# A minibinder against bacterial dihydrofolate reductase

Target sequence: MKLTAIVAASDNGVIGRSGELPWRLPADLARFKRLTLGKPVLMGRRTHESIGRPLPGRLNVVVTSGGTPEGCVGARTIDEALELSEVAKAPEVMVIGGAQLYAEALRLCDELLLTRVHGSFEGDAFFHFDPEGWELVAREEIPADEKNAYATTFETWRRVGKGE

Starting binder: MTPEEELKQAQEMMKQIEENPKDKEKPDKLIKIMNKLEKKIKKAGDKELMKELKKLFKKFETFML

The predicted pose of the binder on its target:
């Protein structure tokens, strides 16, 4: 089983503000759906609440000490989530946020799919990534357009020594 | 059209998108409309109308995910 974090973060590391994204990037949402569809997705309760429903076509696992949201599977810890039979059997499992879950899970991840949103944004949720021990294996630059207000760079990072 | 009237039309288009999820043209059109409308409302300084437009953007994002 491969554990992959997928995240969009600004140049100054912001991933959210008051439970919302600071930007509107429909192309990044479409890519997120394409890359996660058919896979288990692990998230914190606040991320589930921000999305507002279980993501269709994906096993929604919410890491929380509270009750399990409707349409989701609950786990109290990341380790418990990863031990669920449907998660453990999956070829790939996606960590989709928020900030606390990324901070706890990134050490366990084999791969990071990072959209860098170019700009500085005000926010209260951050993604912290130290590239030491990671290899950048792919990069794609996407310009702004009339639907997507910010240029982005989509990066694929792999943990050194996990597939070499 | 006024910004308020444009917002009502955008809200109606979102309902049509929800009712016909296989339509690929209306979502692209709505994105462009909402982006242009946001600029108009920001220039007008109409904070209540901006709040309503932000609700529409959120509804659209939830639909796209």

The site on the enzyme comprised helical residues P26, L29, F32, K33 and E49 to I51, along with loop residues E20, L21, R24, R53, L55, R58 and E146 to A149. Binder helix 2 faced target R24, P26, E146 and K147, while helix 3 and the terminal residue reached target L29, F32, S50, I51 and R53. However plausible, all structures and binding effects described here were computed, not measured.

## Helix 2 and the target's E146–K147 loop

Trial 1. Under I31->F, K32->A, K54->E and M64->Y, predicted affinity went down from the starting design, which served as the first baseline. Binder I31 had rested against target P26 and K147, and binder K32 had formed a salt bridge with target E146. Neither replacement kept a steady contact, and binder N35 lost its hydrogen bond to the E146 backbone. New salt bridges to target E20 and R24 apparently did not compensate.

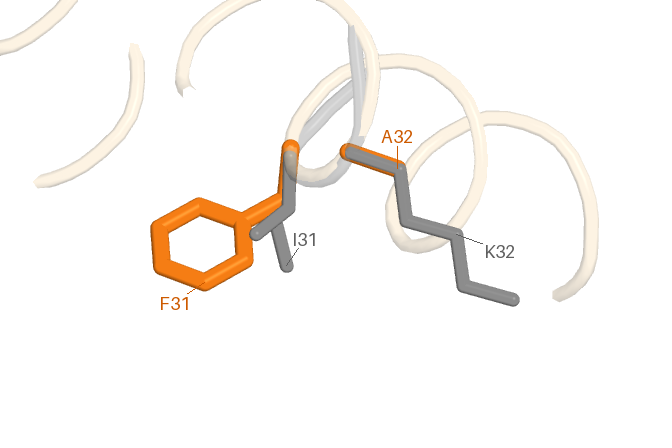
I31->F and K32->A, with the old binder laid onto the new pose, old side chains gray and new ones orange; target residues, blue in close-ups, were too distant to draw here. Each close-up shows one of several predicted models, with close polar atoms joined by dashes; only those that persist from model to model count as bonds in the text.

Trial 2. Binding after D28->W, K32->H, E38->D and K58->Q was predicted to be greatly reduced. Binder D28, K32 and E38 had paired with the opposite charges of target K147, E146 and R24, and binder K58 had hydrogen-bonded to target S50. The variant could not be placed reliably, perhaps because so many polar contacts were disturbed together.

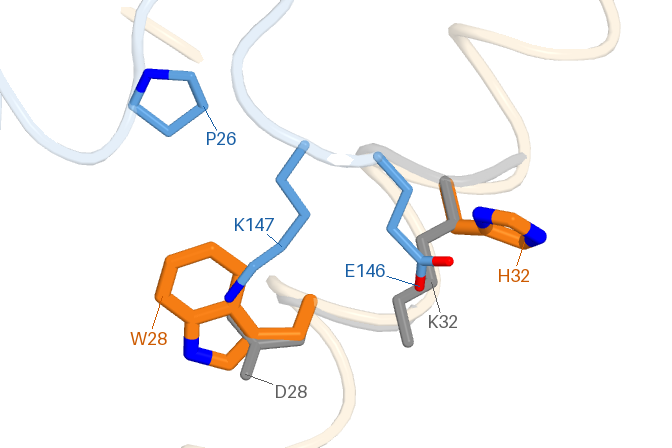
D28->W and K32->H, laid onto the earlier pose beside target P26, E146 and K147.

Trial 3. K32->H and M64->R were evaluated together, and the computed call was strongly unfavorable. Again no dependable pose emerged. Histidine, shorter than lysine and mostly neutral, was probably a poor partner for target E146, while the arginine added a charge near hydrophobic target L29. Either could have contributed.

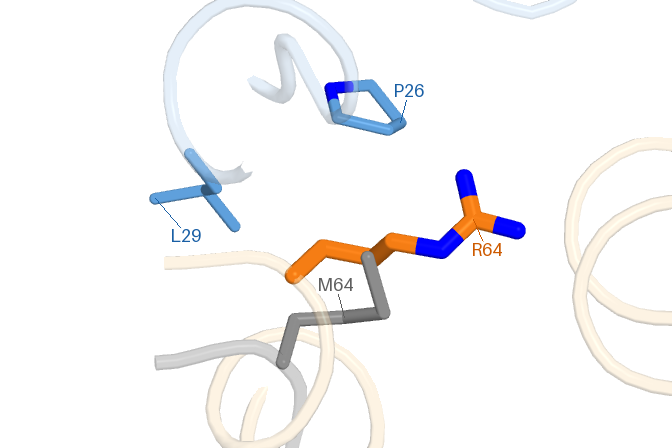
M64->R, laid onto the earlier pose beside target P26 and L29.

Trial 4. Here K32->I and T62->I raised predicted binding, and both entered the baseline. Binder I32 packed against target E146 and K147, so the salt bridge at this position was dispensable. Binder I62 lacked threonine's hydrogen bond to the target I51 backbone but kept its packing and backbone hydrogen bond with target R53. Binder L65 also reached target L55. Added nonpolar contact may have outweighed the polar losses, though neither mutation was tested alone.

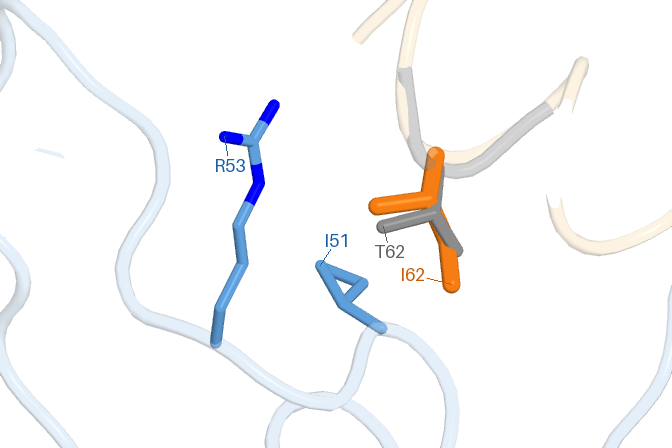
T62->I beside target I51 and R53.

## Helix 3 and the surface around target L29

Trial 5. Under D28->N, K54->A, E61->L and F63->Y, modelled affinity fell. Binder N28 made a hydrogen bond to target K147 where aspartate had made a salt bridge. Binder L61 added contact with target R24, but binder I62 and M64 stopped packing against target R53 and A30, respectively. Those losses and the missing charge pair plausibly outweighed the gain.

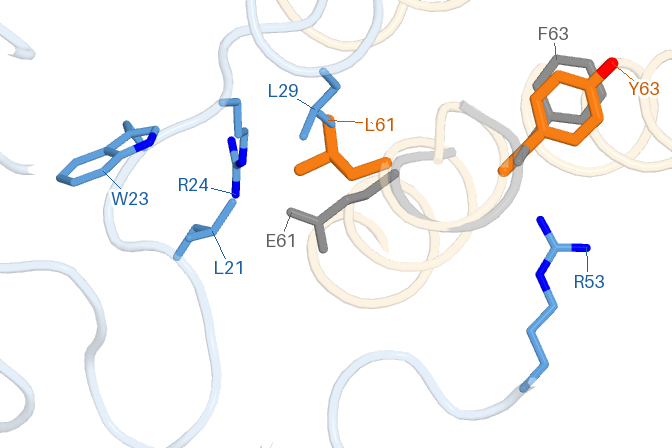
E61->L and F63->Y among target L21, W23, R24, L29 and R53.

Trial 6. Binding after D23->N, F57->M and F60->Y was reduced in the prediction. Binder position 23 stayed off the interface, M57 lay against target R24 as phenylalanine had, and Y60 only grazed target P26. Binder M64 lost target A30, but binder I31 and K58 gained contacts, leaving no clear explanation for the decline.

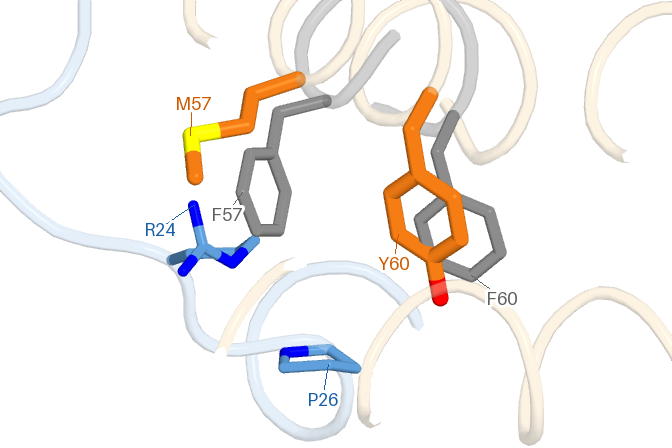
F57->M and F60->Y beside target R24 and P26.

Trial 7. For F57->Q, K58->E, F63->D and L65->F, the predicted effect was strongly unfavorable, and the pose became uncertain. Binder L65 had nestled among target L29, F32, I51 and L55, with a backbone hydrogen bond to target R58. A rigid ring may have fitted there poorly. The variant also reversed a charge next to target S50 and removed an aromatic partner of target R24, so the cause remained open.

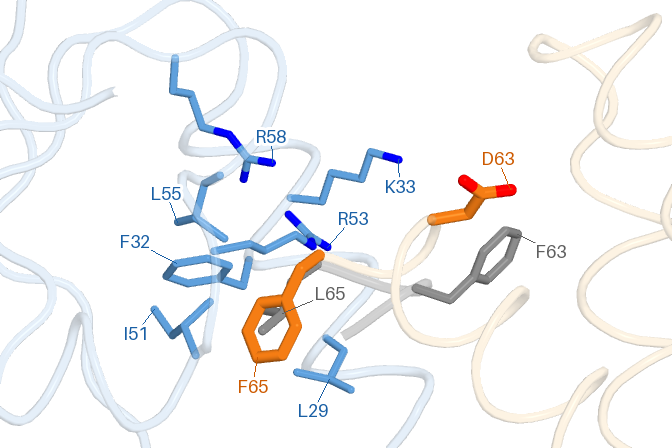
L65->F and F63->D with target L29, F32, K33, I51, R53, L55 and R58.

Trial 8. Here D28->L, I32->H and I62->M sharply lowered expected binding, leaving no trustworthy pose. Leucine could not replace the salt bridge to target K147, and methionine changed the shape presented to target R53. As in trials 2 and 3, binder H32 accompanied the collapse, though always alongside other mutations.

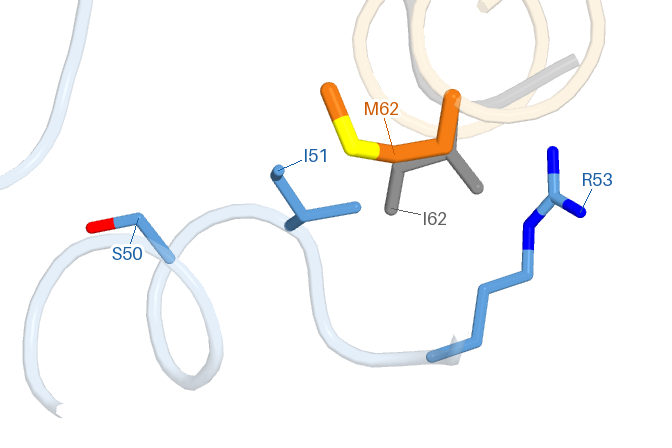
I62->M beside target S50, I51 and R53.

Trial 9. Under I17->V, K54->E, K59->V and E61->M, predicted affinity held about steady, and the baseline was kept. The first three new residues made no lasting target contact. Binder M61 retained target L29 and added R24, while binder K58 traded its hydrogen bond to target S50 for a salt bridge with target E20. With binder M64 also leaving target A30, gains and losses seemed to cancel.

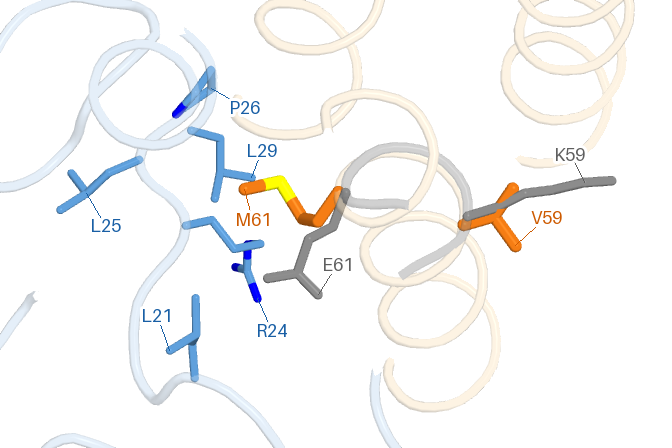
E61->M and K59->V with target L21, R24, L25, P26 and L29.

Trial 10. Computed binding after E38->Y and I62->D was much reduced, and the binder had no reliable placement. Tyrosine removed the negative charge that had paired with target R24. Aspartate might have been expected to suit target R53, but its short, strongly hydrated side chain may have been a poor substitute for isoleucine's packing there.

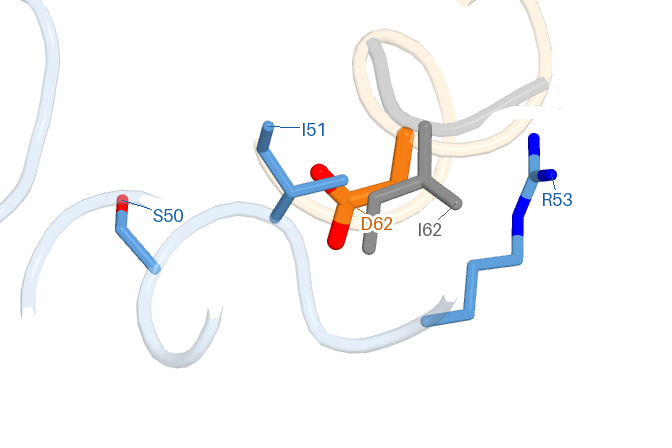
I62->D beside target S50, I51 and R53.

Trial 11. F63->I and M64->Y were assessed as a pair, and the prediction was strongly unfavorable. Binder M64 had packed against target L29 and A30, whereas tyrosine merely brushed L29 and K33. Binder position 63 lost its faint contacts with target K33 and R53. Flexible methionine may have followed the target helix better than tyrosine, which had also featured in the decline in trial 1.

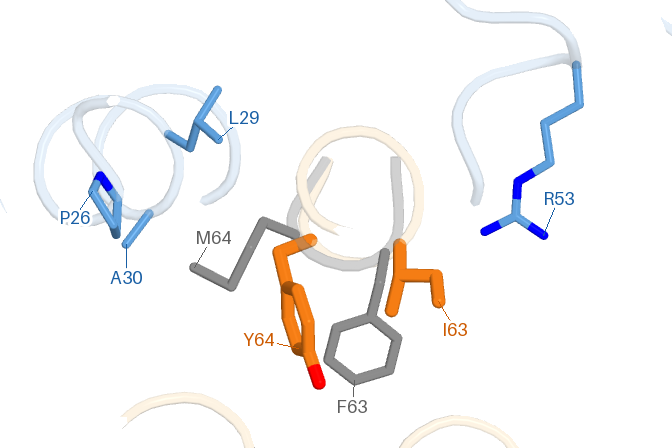
M64->Y and F63->I with target P26, L29, A30 and R53.

## Both helices, from target R24 and P26 to I51

Trial 12. Here I31->A, K59->Q, E61->V and I62->T raised modelled binding, and all four were carried into the baseline. Binder T62 restored the hydrogen bond to the target I51 backbone. Binder V61 offered a nonpolar surface to target L21 and L29, where glutamate had packed against L29 alone. Binder A31 gave up target P26 but kept K147, and Q59 stayed clear of the target. The smaller alanine may have let helix 2 settle closer, since binder N35 gained a hydrogen bond to the K147 backbone.

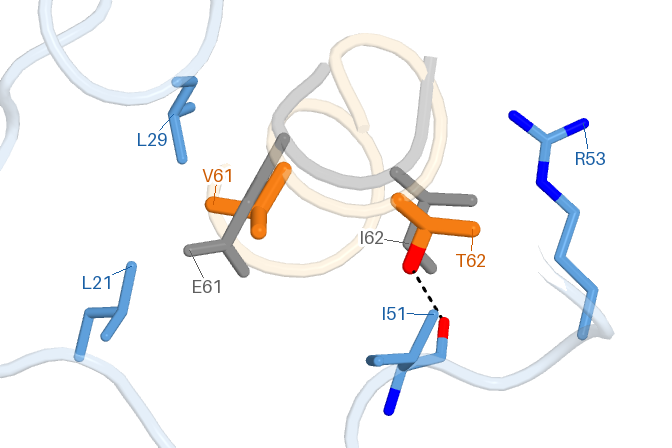
I62->T and E61->V with target L21, L29, I51 and R53.

Trial 13. Under Q9->A and M34->L, predicted affinity dropped. Binder position 9 lay outside the interface, and L34 lost methionine's marginal contact with target R24. Binder V61 also parted from target L21. These small shifts only partly accounted for the result.

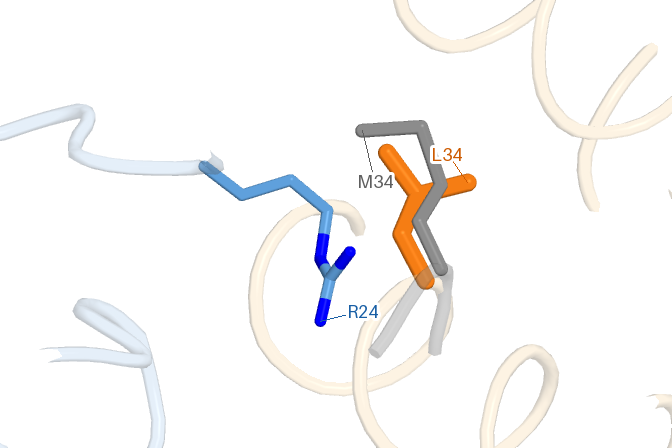
M34->L beside target R24.

Trial 14. Binding after A31->I and T62->I, which undid half of trial 12, was predicted to be weaker. Binder I31 regained target P26, and I62 packed against target I51 instead of hydrogen-bonding to its backbone. Meanwhile binder F60 lost target P26, and binder L65 lost target L29. In this background the alanine and threonine pair was preferred, possibly because the bulkier residues displaced their neighbors.

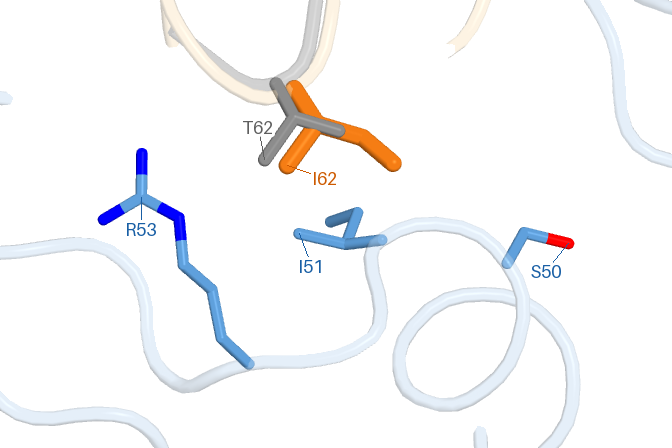
T62->I beside target S50, I51 and R53.

Trial 15. M34->L, K55->P and F60->Y were evaluated together, and the computed call was favorable, making this variant the baseline. Binder L34 now packed against target R24, and Y60 spanned R24 and P26, where phenylalanine had covered only P26. Binder K58 recovered its hydrogen bond to the target S50 backbone, although some packing was lost, including that with target L21 and W23.

Binder P55 made no steady target contact, but proline can bend a helix and may have repositioned helix 3. Both M34->L and F60->Y had appeared in earlier declines, so any benefit from them probably depended on the surrounding sequence.

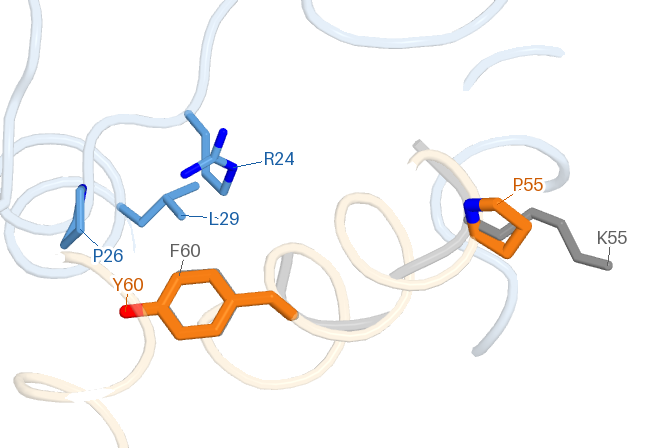
F60->Y and K55->P with target R24, P26 and L29.

Trial 16. Here A31->I, L34->M, E52->Q and T62->G greatly lowered predicted binding. Binder I31 added contacts with target R24 and P26, but M34 left R24 and binder N35 lost its hydrogen bond to that arginine. Binder Q52 stayed off the interface. Lacking a side chain, binder G62 kept only the backbone hydrogen bond to target R53, and may also have loosened helix 3, where K58 lost its bond to target S50.

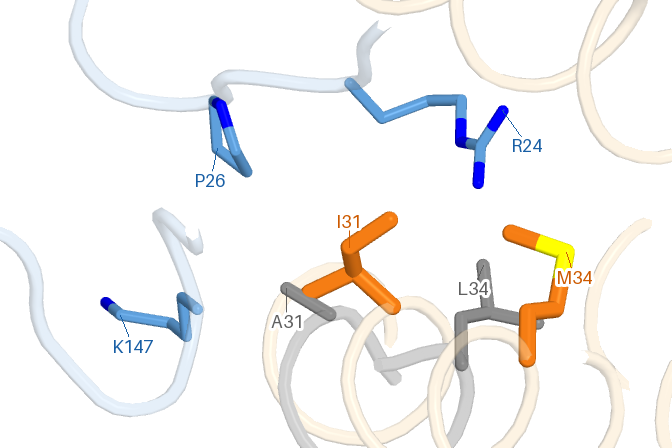
A31->I and L34->M beside target R24, P26 and K147.

Trial 17. Under F57->W, Y60->W and T62->Y, expected affinity went down steeply. The tryptophans preserved the old contacts, and binder W60 added target L29. Binder Y62, however, leaned on target I51 without either of threonine's hydrogen bonds. On helix 2, A31 lost target K147 and N35 lost its bond to the target E146 backbone, suggesting that the larger rings had shifted the binder.

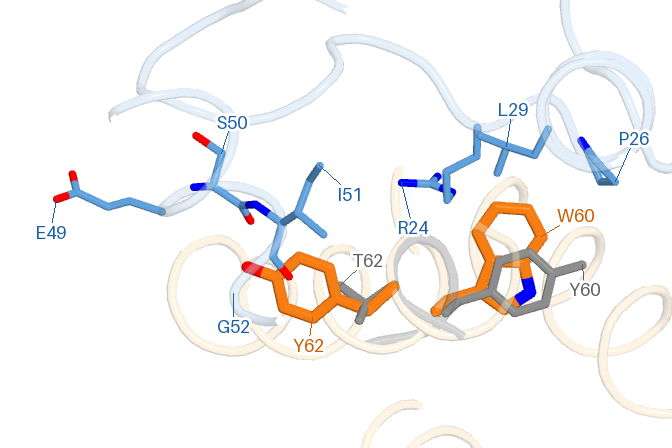
T62->Y and Y60->W with target R24, P26, L29 and E49 to G52.

## The whole interface

The best design came from trial 15: MTPEEELKQAQEMMKQIEENPKDKEKPDKLAIILNKLEKKIKKAGDKELMKELKPLFKQYVTFML

It differed from the start by I31->A, K32->I, M34->L, K55->P, K59->Q, F60->Y and E61->V. Its predicted binding was far better than that of the starting design, and its interface was modelled with confidence.

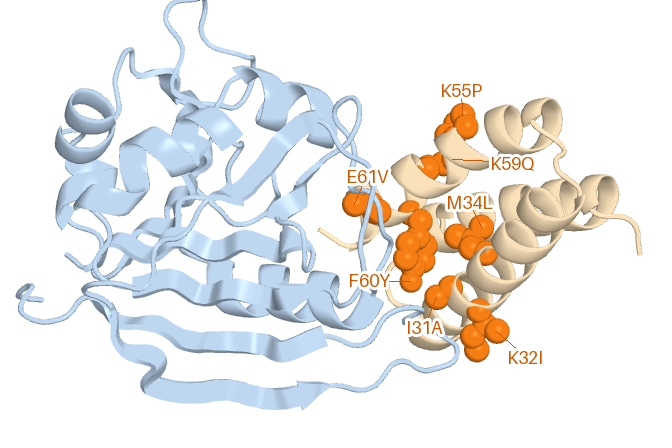
The final complex, with the target pale blue, the binder pale orange and side chains that differ from the start as orange spheres.

On binder helix 2, the predictions favored acidic D28 and E38 opposite target K147 and R24, with N35 hydrogen-bonding to R24 and the E146–K147 backbone. Nonpolar residues completed this face: a small alanine at 31, isoleucine at 32 against the target loop and, depending on context, leucine at 34 against R24.

On binder helix 3, they favored aromatic F57 and Y60 over target R24, K58 hydrogen-bonding to target S50, and hydrophobic V61 and M64 against target L29. Threonine suited position 62, engaging both target I51 and R53, although isoleucine was tolerated. Terminal L65 occupied the hydrophobic patch of target L29, F32, I51 and L55.

The predictions disfavored variants with histidine at binder position 32, no acid at 28 or 38, arginine or tyrosine at 64, or glycine, aspartate, methionine or tyrosine at 62. Because every trial combined mutations, these preferences were inferences. Overall, the models favored side chains that packed without disturbing the hydrogen bonds to the target backbone, and extra bulk often cost contacts elsewhere.